# Reading a minibinder's interface with a flavohemoprotein

The starting design is an 80-residue, three-helix minibinder that lays its first helix against a flavohemoprotein from Actinomycetes.

Target sequence: MDKKLLEDSLGIIDLPDDGLTVHFYDILFERYPQVKPMFTRDTRLQAAMLRTAVVSVVDHLDDEDWLTADLGALGRRHADLGVTEPMYAAVAECMIAAMAEIGGSRWTADMTAAWTEALTAVASLMLAGYPASEETSGAA

Starting design: MSLAAIIGFMYPLLPIAVILQQPNVDPEEFFRRFERFFKRFLERYGIDYDDIDKAEDEGIDTDEFQRRFAEEARDEFLNN

The binder's Phe9, Leu13 and Ile16 meet a largely nonpolar surface, while its third helix rests on target Arg77 and Leu81. Structures are computed rather than measured, as is every verdict on whether binding improves, weakens or holds.

Each mutant is compared with the reference, the best design so far. Replaced residues are always the binder's, and the partners they touch are the target's.

## 1. I19Y and F31S

Ile19 in the first helix touches target Gln34 and Val35, and Phe31 in the second touches Met38. What do I19Y and F31S do?

Predicted affinity is higher, and this mutant becomes the reference. Tyr19 settles against Met38, while Ser31 hydrogen-bonds to that methionine's backbone. Either contact could explain the gain.

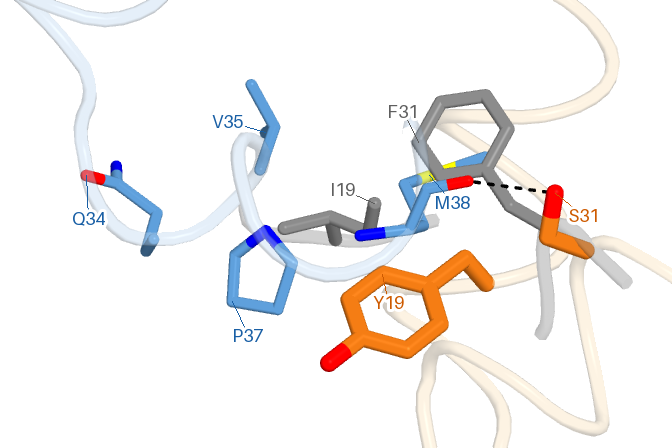
F31S and I19Y, with old side chains gray, new ones orange, and target Gln34, Val35, Pro37 and Met38 blue. Dashes in these pictures mark polar contacts in a single prediction; only those that persist from model to model count as bonds in the text.

## 2. L14K, A17K and E35I

Leu14 lies against target His78 and Leu81, Ala17 meets Val83 and Met87, and Glu35 has no regular partner. How do L14K, A17K and E35I fare?

The mutant is far less likely to bind, by the model, which cannot place it reliably. Burying two charged lysines against a mostly nonpolar patch is probably too costly.

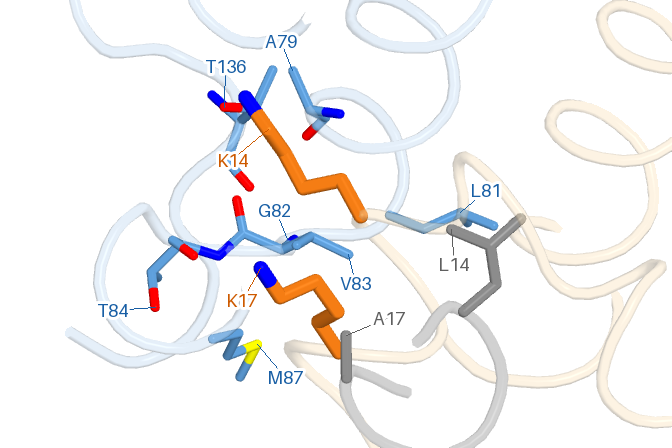
A17K and L14K, overlaid on the reference's pose, near target Leu81, Val83 and Met87.

## 3. P12L, L13F and I16L

Along the first helix, Pro12 touches target Leu50, Leu13 sits among His78, Val83, Met87, Tyr88 and Val91, and Ile16 meets Met38 and Phe39. What follows from P12L, L13F and I16L?

The predicted effect is positive, and all three enter the reference. Leu12 additionally reaches Phe24, Tyr25 and Val91, Phe13 occupies the same pocket, and Leu16 meets Val35 and Phe39. Fuller hydrophobic packing may help, as may removing a proline from the helix.

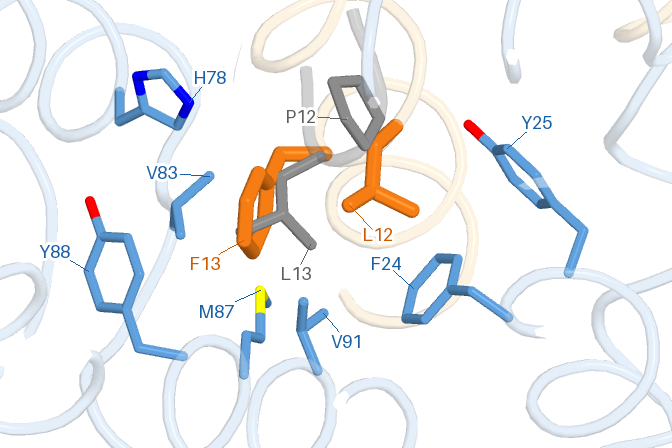
L13F and P12L among target Phe24, Tyr25, His78, Tyr88 and Val91.

## 4. F13V, Q21I and R74Y

Phe13 fills that pocket, Gln21 hydrogen-bonds to target Leu81's backbone, and Arg74 grazes Asp80 and Leu81. Where do F13V, Q21I and R74Y lead?

Predicted affinity is much lower. Val13 retains only His78 and Val83, and Ile21 touches Gly82 but cannot make the side-chain hydrogen bond. An underfilled pocket is a likely contributor.

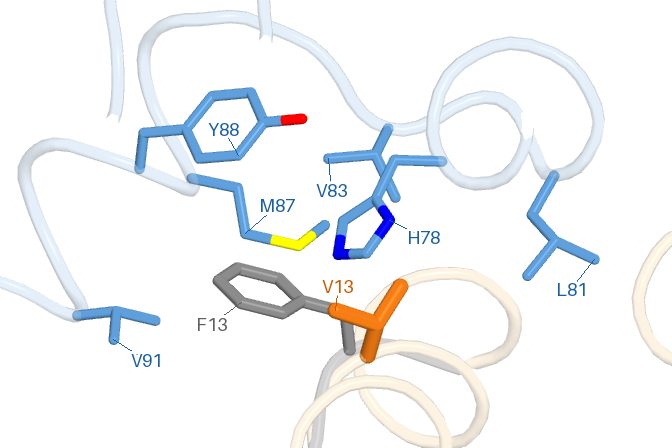
F13V beside target His78, Val83, Met87, Tyr88 and Val91.

## 5. S31F and Q66L

Ser31 now hydrogen-bonds to target Pro37's backbone beside Met38 and Phe39, while Gln66 in the third helix touches Arg77. What happens with S31F and Q66L?

The predicted effect is strongly negative. Phe31 meets Met38 and Thr40 without the hydrogen bond, and Leu66 adds Leu74. Binder Ala4 and Ala5 lose contacts, suggesting that the first helix shifts.

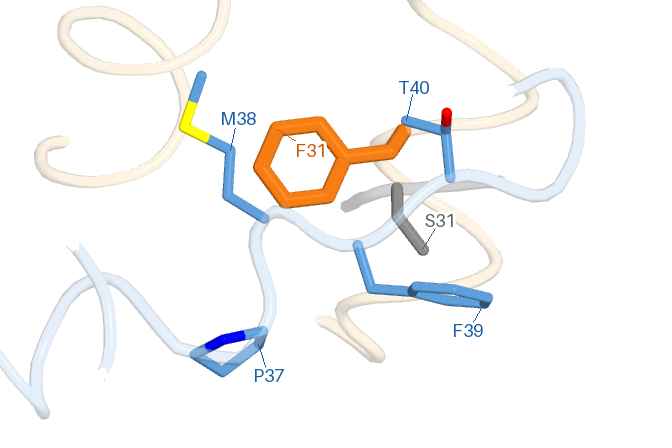
S31F beside target Pro37, Met38, Phe39 and Thr40.

## 6. F9Y and Y49W

Phe9 nestles among target Ala53, Leu74, His78 and Met126, while loop residue Tyr49 skims Thr40, Leu45 and Gln46. What should we expect of F9Y and Y49W?

By the model, binding is less likely. Trp49 rests on Leu45, but Tyr9 loses the packing against His78 and Met126, despite a backbone hydrogen bond to His78. Its hydroxyl may suit this greasy site poorly.

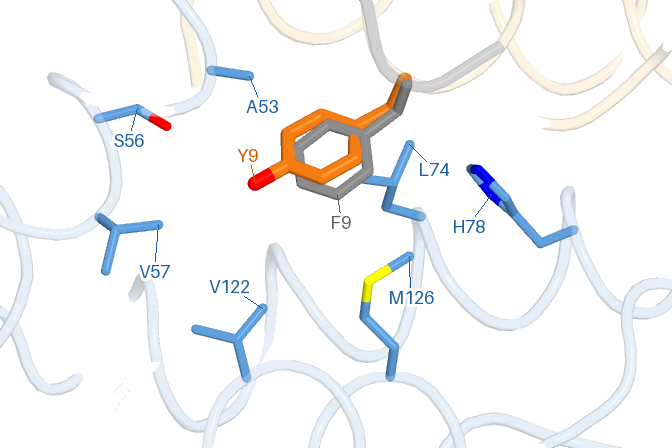
F9Y among target Ala53, Leu74, His78 and Met126.

## 7. I52W and R67E

Loop residue Ile52 touches target Leu45 and Met49, and Arg67 lies against Arg77. What comes of I52W and R67E?

Predicted affinity is about the same, so the reference stays. Trp52 adds Ala48 and Thr52, and Glu67 forms a salt bridge with Arg77. These extra contacts bring no clear benefit, perhaps because they lie at the rim.

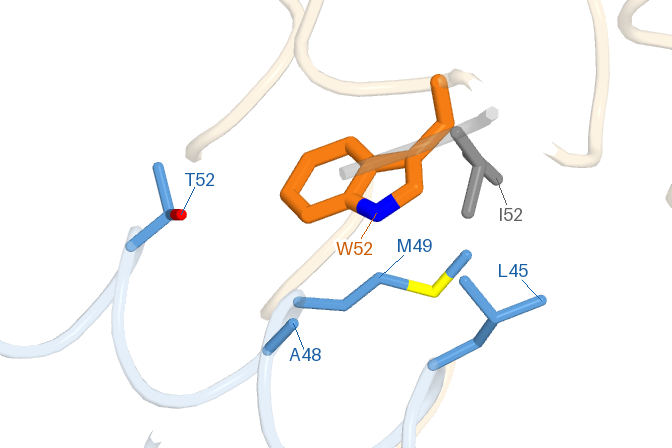
I52W beside target Leu45, Ala48, Met49 and Thr52.

## 8. L12I, S31F and Q66E

Leu12 reaches target Phe24, Tyr25, Leu50 and Val91, Ser31 bonds to Pro37, and Gln66 touches Arg77. How does the design respond to L12I, S31F and Q66E?

It is much less likely to bind, by the model. Ile12 loses both aromatic partners, Phe31 gives up the hydrogen bond, and Glu66 adds Leu74. Isoleucine's branching near the backbone may fit poorly, though the other replacements could share the blame.

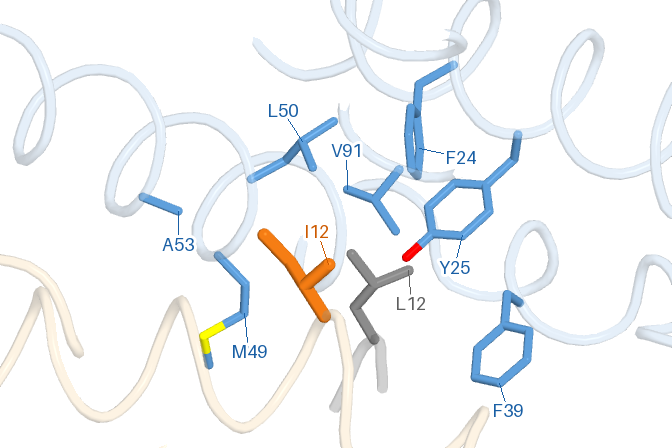
L12I among target Phe24, Tyr25, Leu50 and Val91.

## 9. L20Y and I52T

Leu20 touches target Met87, and Ile52 meets Leu45 and Met49. Do L20Y and I52T matter?

The predicted effect is roughly neutral, and neither is kept. Tyr20 still meets Met87, while Thr52 only brushes Met49, so packing at position 52 appears dispensable.

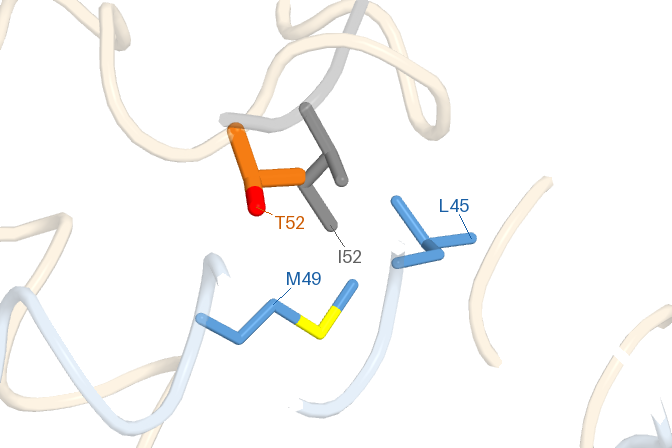
I52T near target Leu45 and Met49.

## 10. I7M and F13W

Ile7 rests on target Met49, and Phe13 occupies the pocket lined by His78 and Tyr88. Which way do I7M and F13W move things?

Predicted affinity is far lower. Trp13 keeps the pocket partners and even hydrogen-bonds to His78, but Met7 hardly reaches Met49 and binder Met1 lets go of target Asp70. The larger ring may disturb the binder's seating.

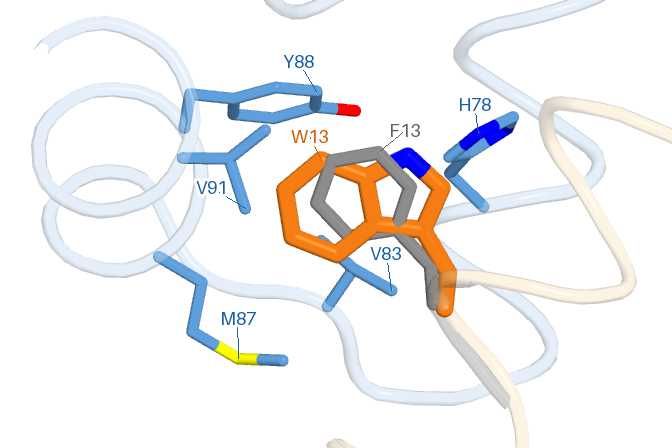
F13W among target His78, Val83, Met87, Tyr88 and Val91.

## 11. P27Y and A70D

Pro27 in the second helix meets target Pro37 and Met38, and Ala70 in the third meets Arg77 and Leu81. What about P27Y and A70D?

Here the predicted effect is sharply negative. Tyr27 keeps the same partners. Asp70 forms a salt bridge with Arg77 but also approaches target Asp80, whose repulsion may outweigh the attraction.

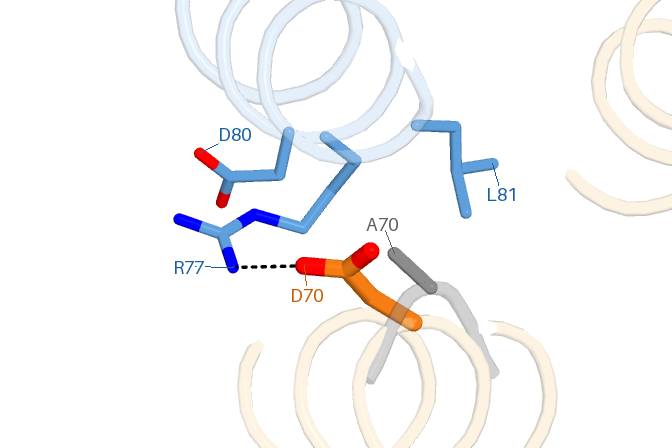
A70D beside target Arg77, Asp80 and Leu81.

## 12. I6R, L14M and L78F

Ile6 grazes target Leu74, while Leu14 and Leu78 both press against Leu81. How do I6R, L14M and L78F turn out?

The model makes binding far less likely. Arg6 gains a salt bridge with Asp70 and Met14 retains Leu81, but Phe78 scarcely reaches it. Looser packing there and near the binder's N-terminus may be responsible.

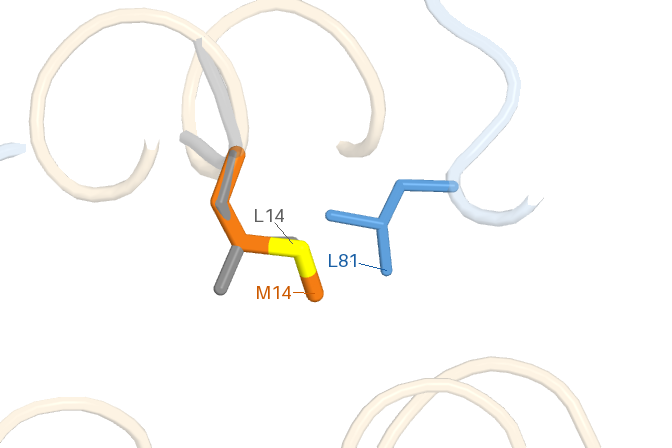
L14M beside target Leu81.

## 13. M1L and Y49H

Met1 lies across target Trp66, Asp70 and Leu74, and Tyr49 skims the area around Leu45. What results from M1L and Y49H?

Predicted affinity is lower. His49 touches Leu45, and Leu1 keeps a backbone hydrogen bond to Asp70 but loses Leu74. Methionine's longer reach may be useful here.

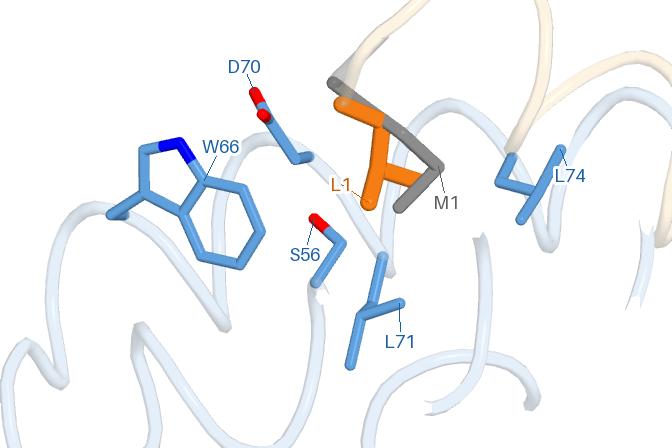
M1L near target Trp66, Asp70 and Leu74.

## 14. G8F, M10Q and L16M

Gly8 lightly contacts target Met49 and Leu50, Met10 meets Arg77 and His78, and Leu16 meets Val35 and Phe39. What do G8F, M10Q and L16M bring?

They have a large negative predicted effect. Phe8 presses on Met49 and Leu50, Gln10 disengages, and Met16 trades Val35 for Met87 and Val91. Binder Leu12 loses target Leu50, possibly crowded out by the new ring.

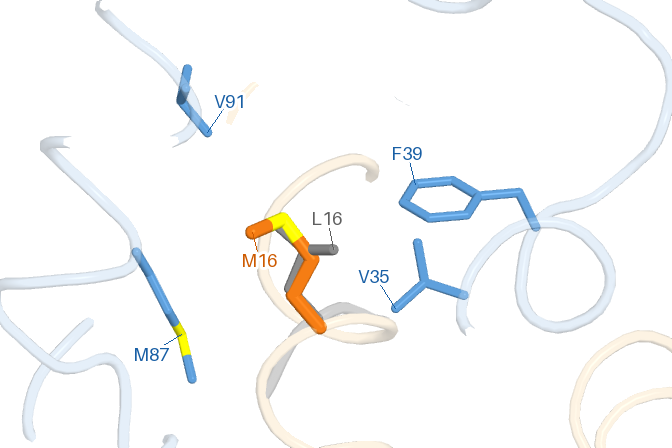
L16M among target Val35, Phe39, Met87 and Val91.

## 15. F13I and L16F

Phe13 reaches target Tyr88 in its pocket, and Leu16 touches Val35 and Phe39. What if F13I and L16F move the aromatic ring one helical turn along?

Binding becomes much less likely, by the model. Ile13 loses Tyr88, while Phe16 meets Tyr25, Leu28, Val35 and Met38. Packing there apparently cannot substitute for filling the pocket, and may itself displace the helix.

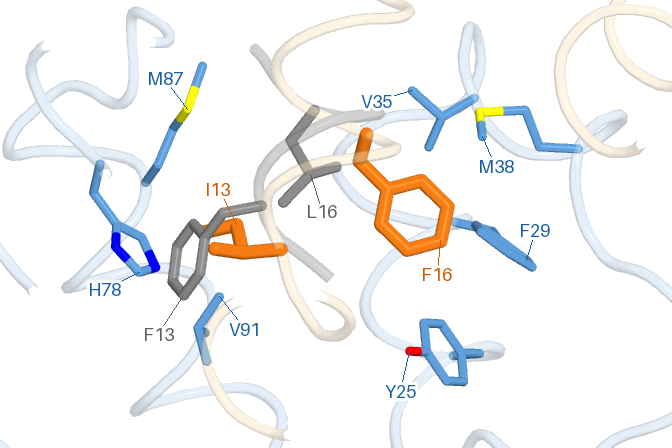
F13I and L16F with target Tyr25, Val35, Met38, His78 and Met87.

## 16. L12W and L20D

Leu12 sits among target Phe24, Tyr25, Leu50 and Val91, and Leu20 touches Met87. How do L12W and L20D compare?

The predicted effect is negative. Trp12 hydrogen-bonds to Tyr25 and reaches Ala53 and Met95, but loses Phe24, while Asp20 stays against Met87. Either excess bulk or charge on a nonpolar surface could account for this.

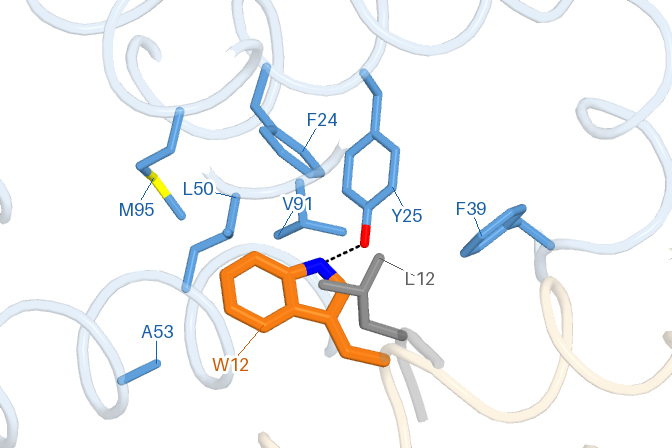
L12W among target Phe24, Tyr25, Leu50, Ala53 and Met95.

## 17. M1P and S31T

Met1 spans target Trp66, Asp70 and Leu74, and Ser31 bonds to Pro37 beside Met38 and Phe39. Where do M1P and S31T leave us?

Predicted affinity is markedly lower. Pro1 touches only Asp70 and Thr31 only Thr40. Both positions lose packing and a hydrogen bond, so both plausibly contribute.

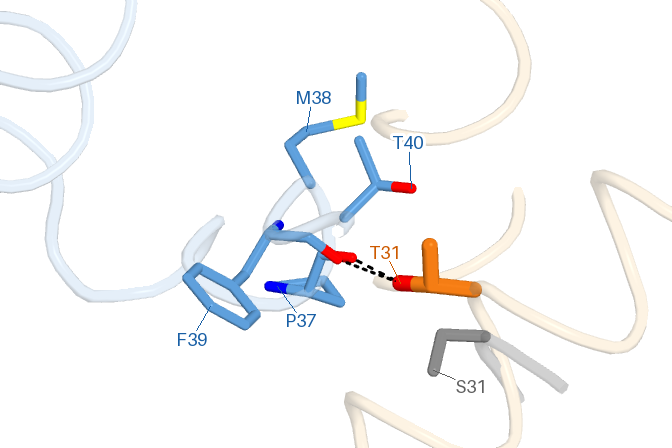
S31T beside target Pro37, Met38, Phe39 and Thr40.

## 18. I7N and Q22K

Ile7 rests on target Met49, while loop residue Gln22 has no lasting partner. What is the effect of I7N and Q22K?

This mutant is more likely to bind, by the model, and becomes the reference. Asn7 only brushes Met49, and Lys22 remains free. Binder Tyr11 and Asp53 pick up target Met49 and Ala48, but that also happens in poorer mutants, so the contacts do not explain the gain.

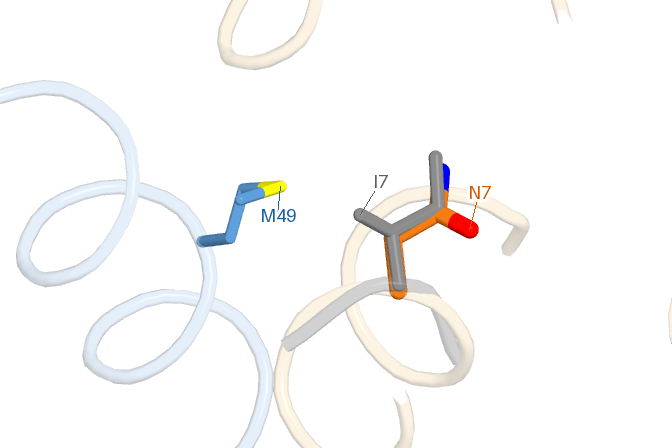
I7N beside target Met49.

## 19. S31E and I52V

Ser31 still bonds to target Pro37, and Ile52 touches Met49. What do S31E and I52V change?

Predicted affinity is essentially unchanged, and the reference stands. Val52 keeps Met49, while Glu31 lies along Met38, Phe39 and Thr40 without bonding to Pro37. That hydrogen bond therefore seems optional.

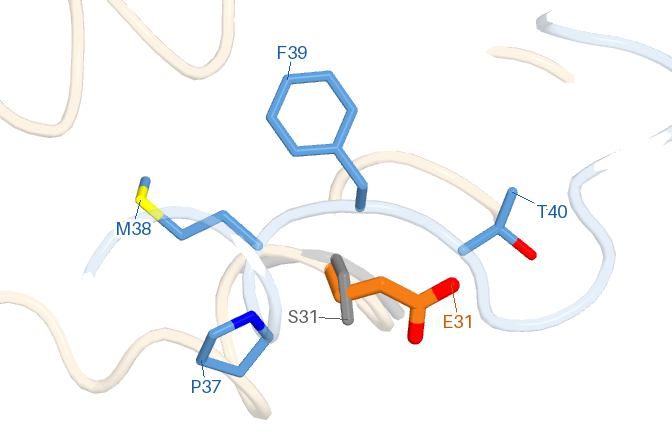
S31E beside target Pro37, Met38, Phe39 and Thr40.

## What this target wants

The best design is mutant 18, whose predicted affinity is far higher than the starting design's. It carries I7N, P12L, L13F, I16L, I19Y, Q22K and F31S.

Final design: MSLAAINGFMYLFLPLAVYLQKPNVDPEEFSRRFERFFKRFLERYGIDYDDIDKAEDEGIDTDEFQRRFAEEARDEFLNN

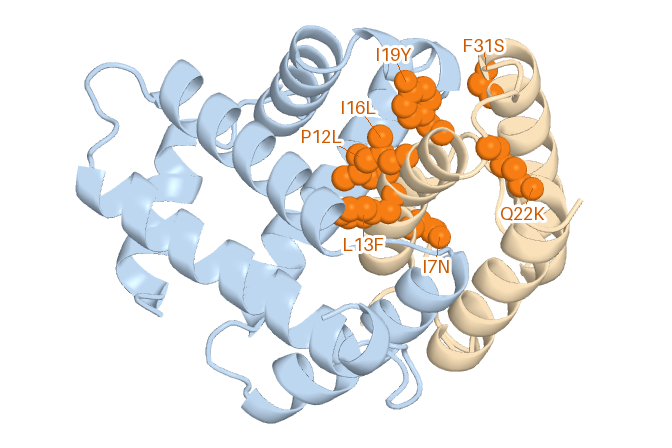
The final complex, with the target pale blue, the binder pale orange and side chains that differ from the start as orange spheres.

Every mutant combines replacements, so preferences at single positions are inferences. The predictions favor a first helix with closely fitted hydrophobic side chains: Phe9 by target Leu74 and Met126, Leu12 by Phe24 and Tyr25, Phe13 in the Tyr88 pocket, and Leu16 by Val35 and Phe39. Mutants with valine, isoleucine or tryptophan at position 13 all fare far worse.

Around this core, they favor binder Met1 reaching target Leu74, Tyr19 against Met38, and Leu14 and Leu78 against Leu81. Binder position 31 accepts serine or glutamate, whereas mutants with phenylalanine or threonine do poorly. Position 7 can be polar, and position 52 tolerates varied sizes.

The predictions argue against lysines at binder positions 14 and 17, an acid at position 70 near target Asp80, and giving up snug nonpolar packing for an extra salt bridge or hydrogen bond.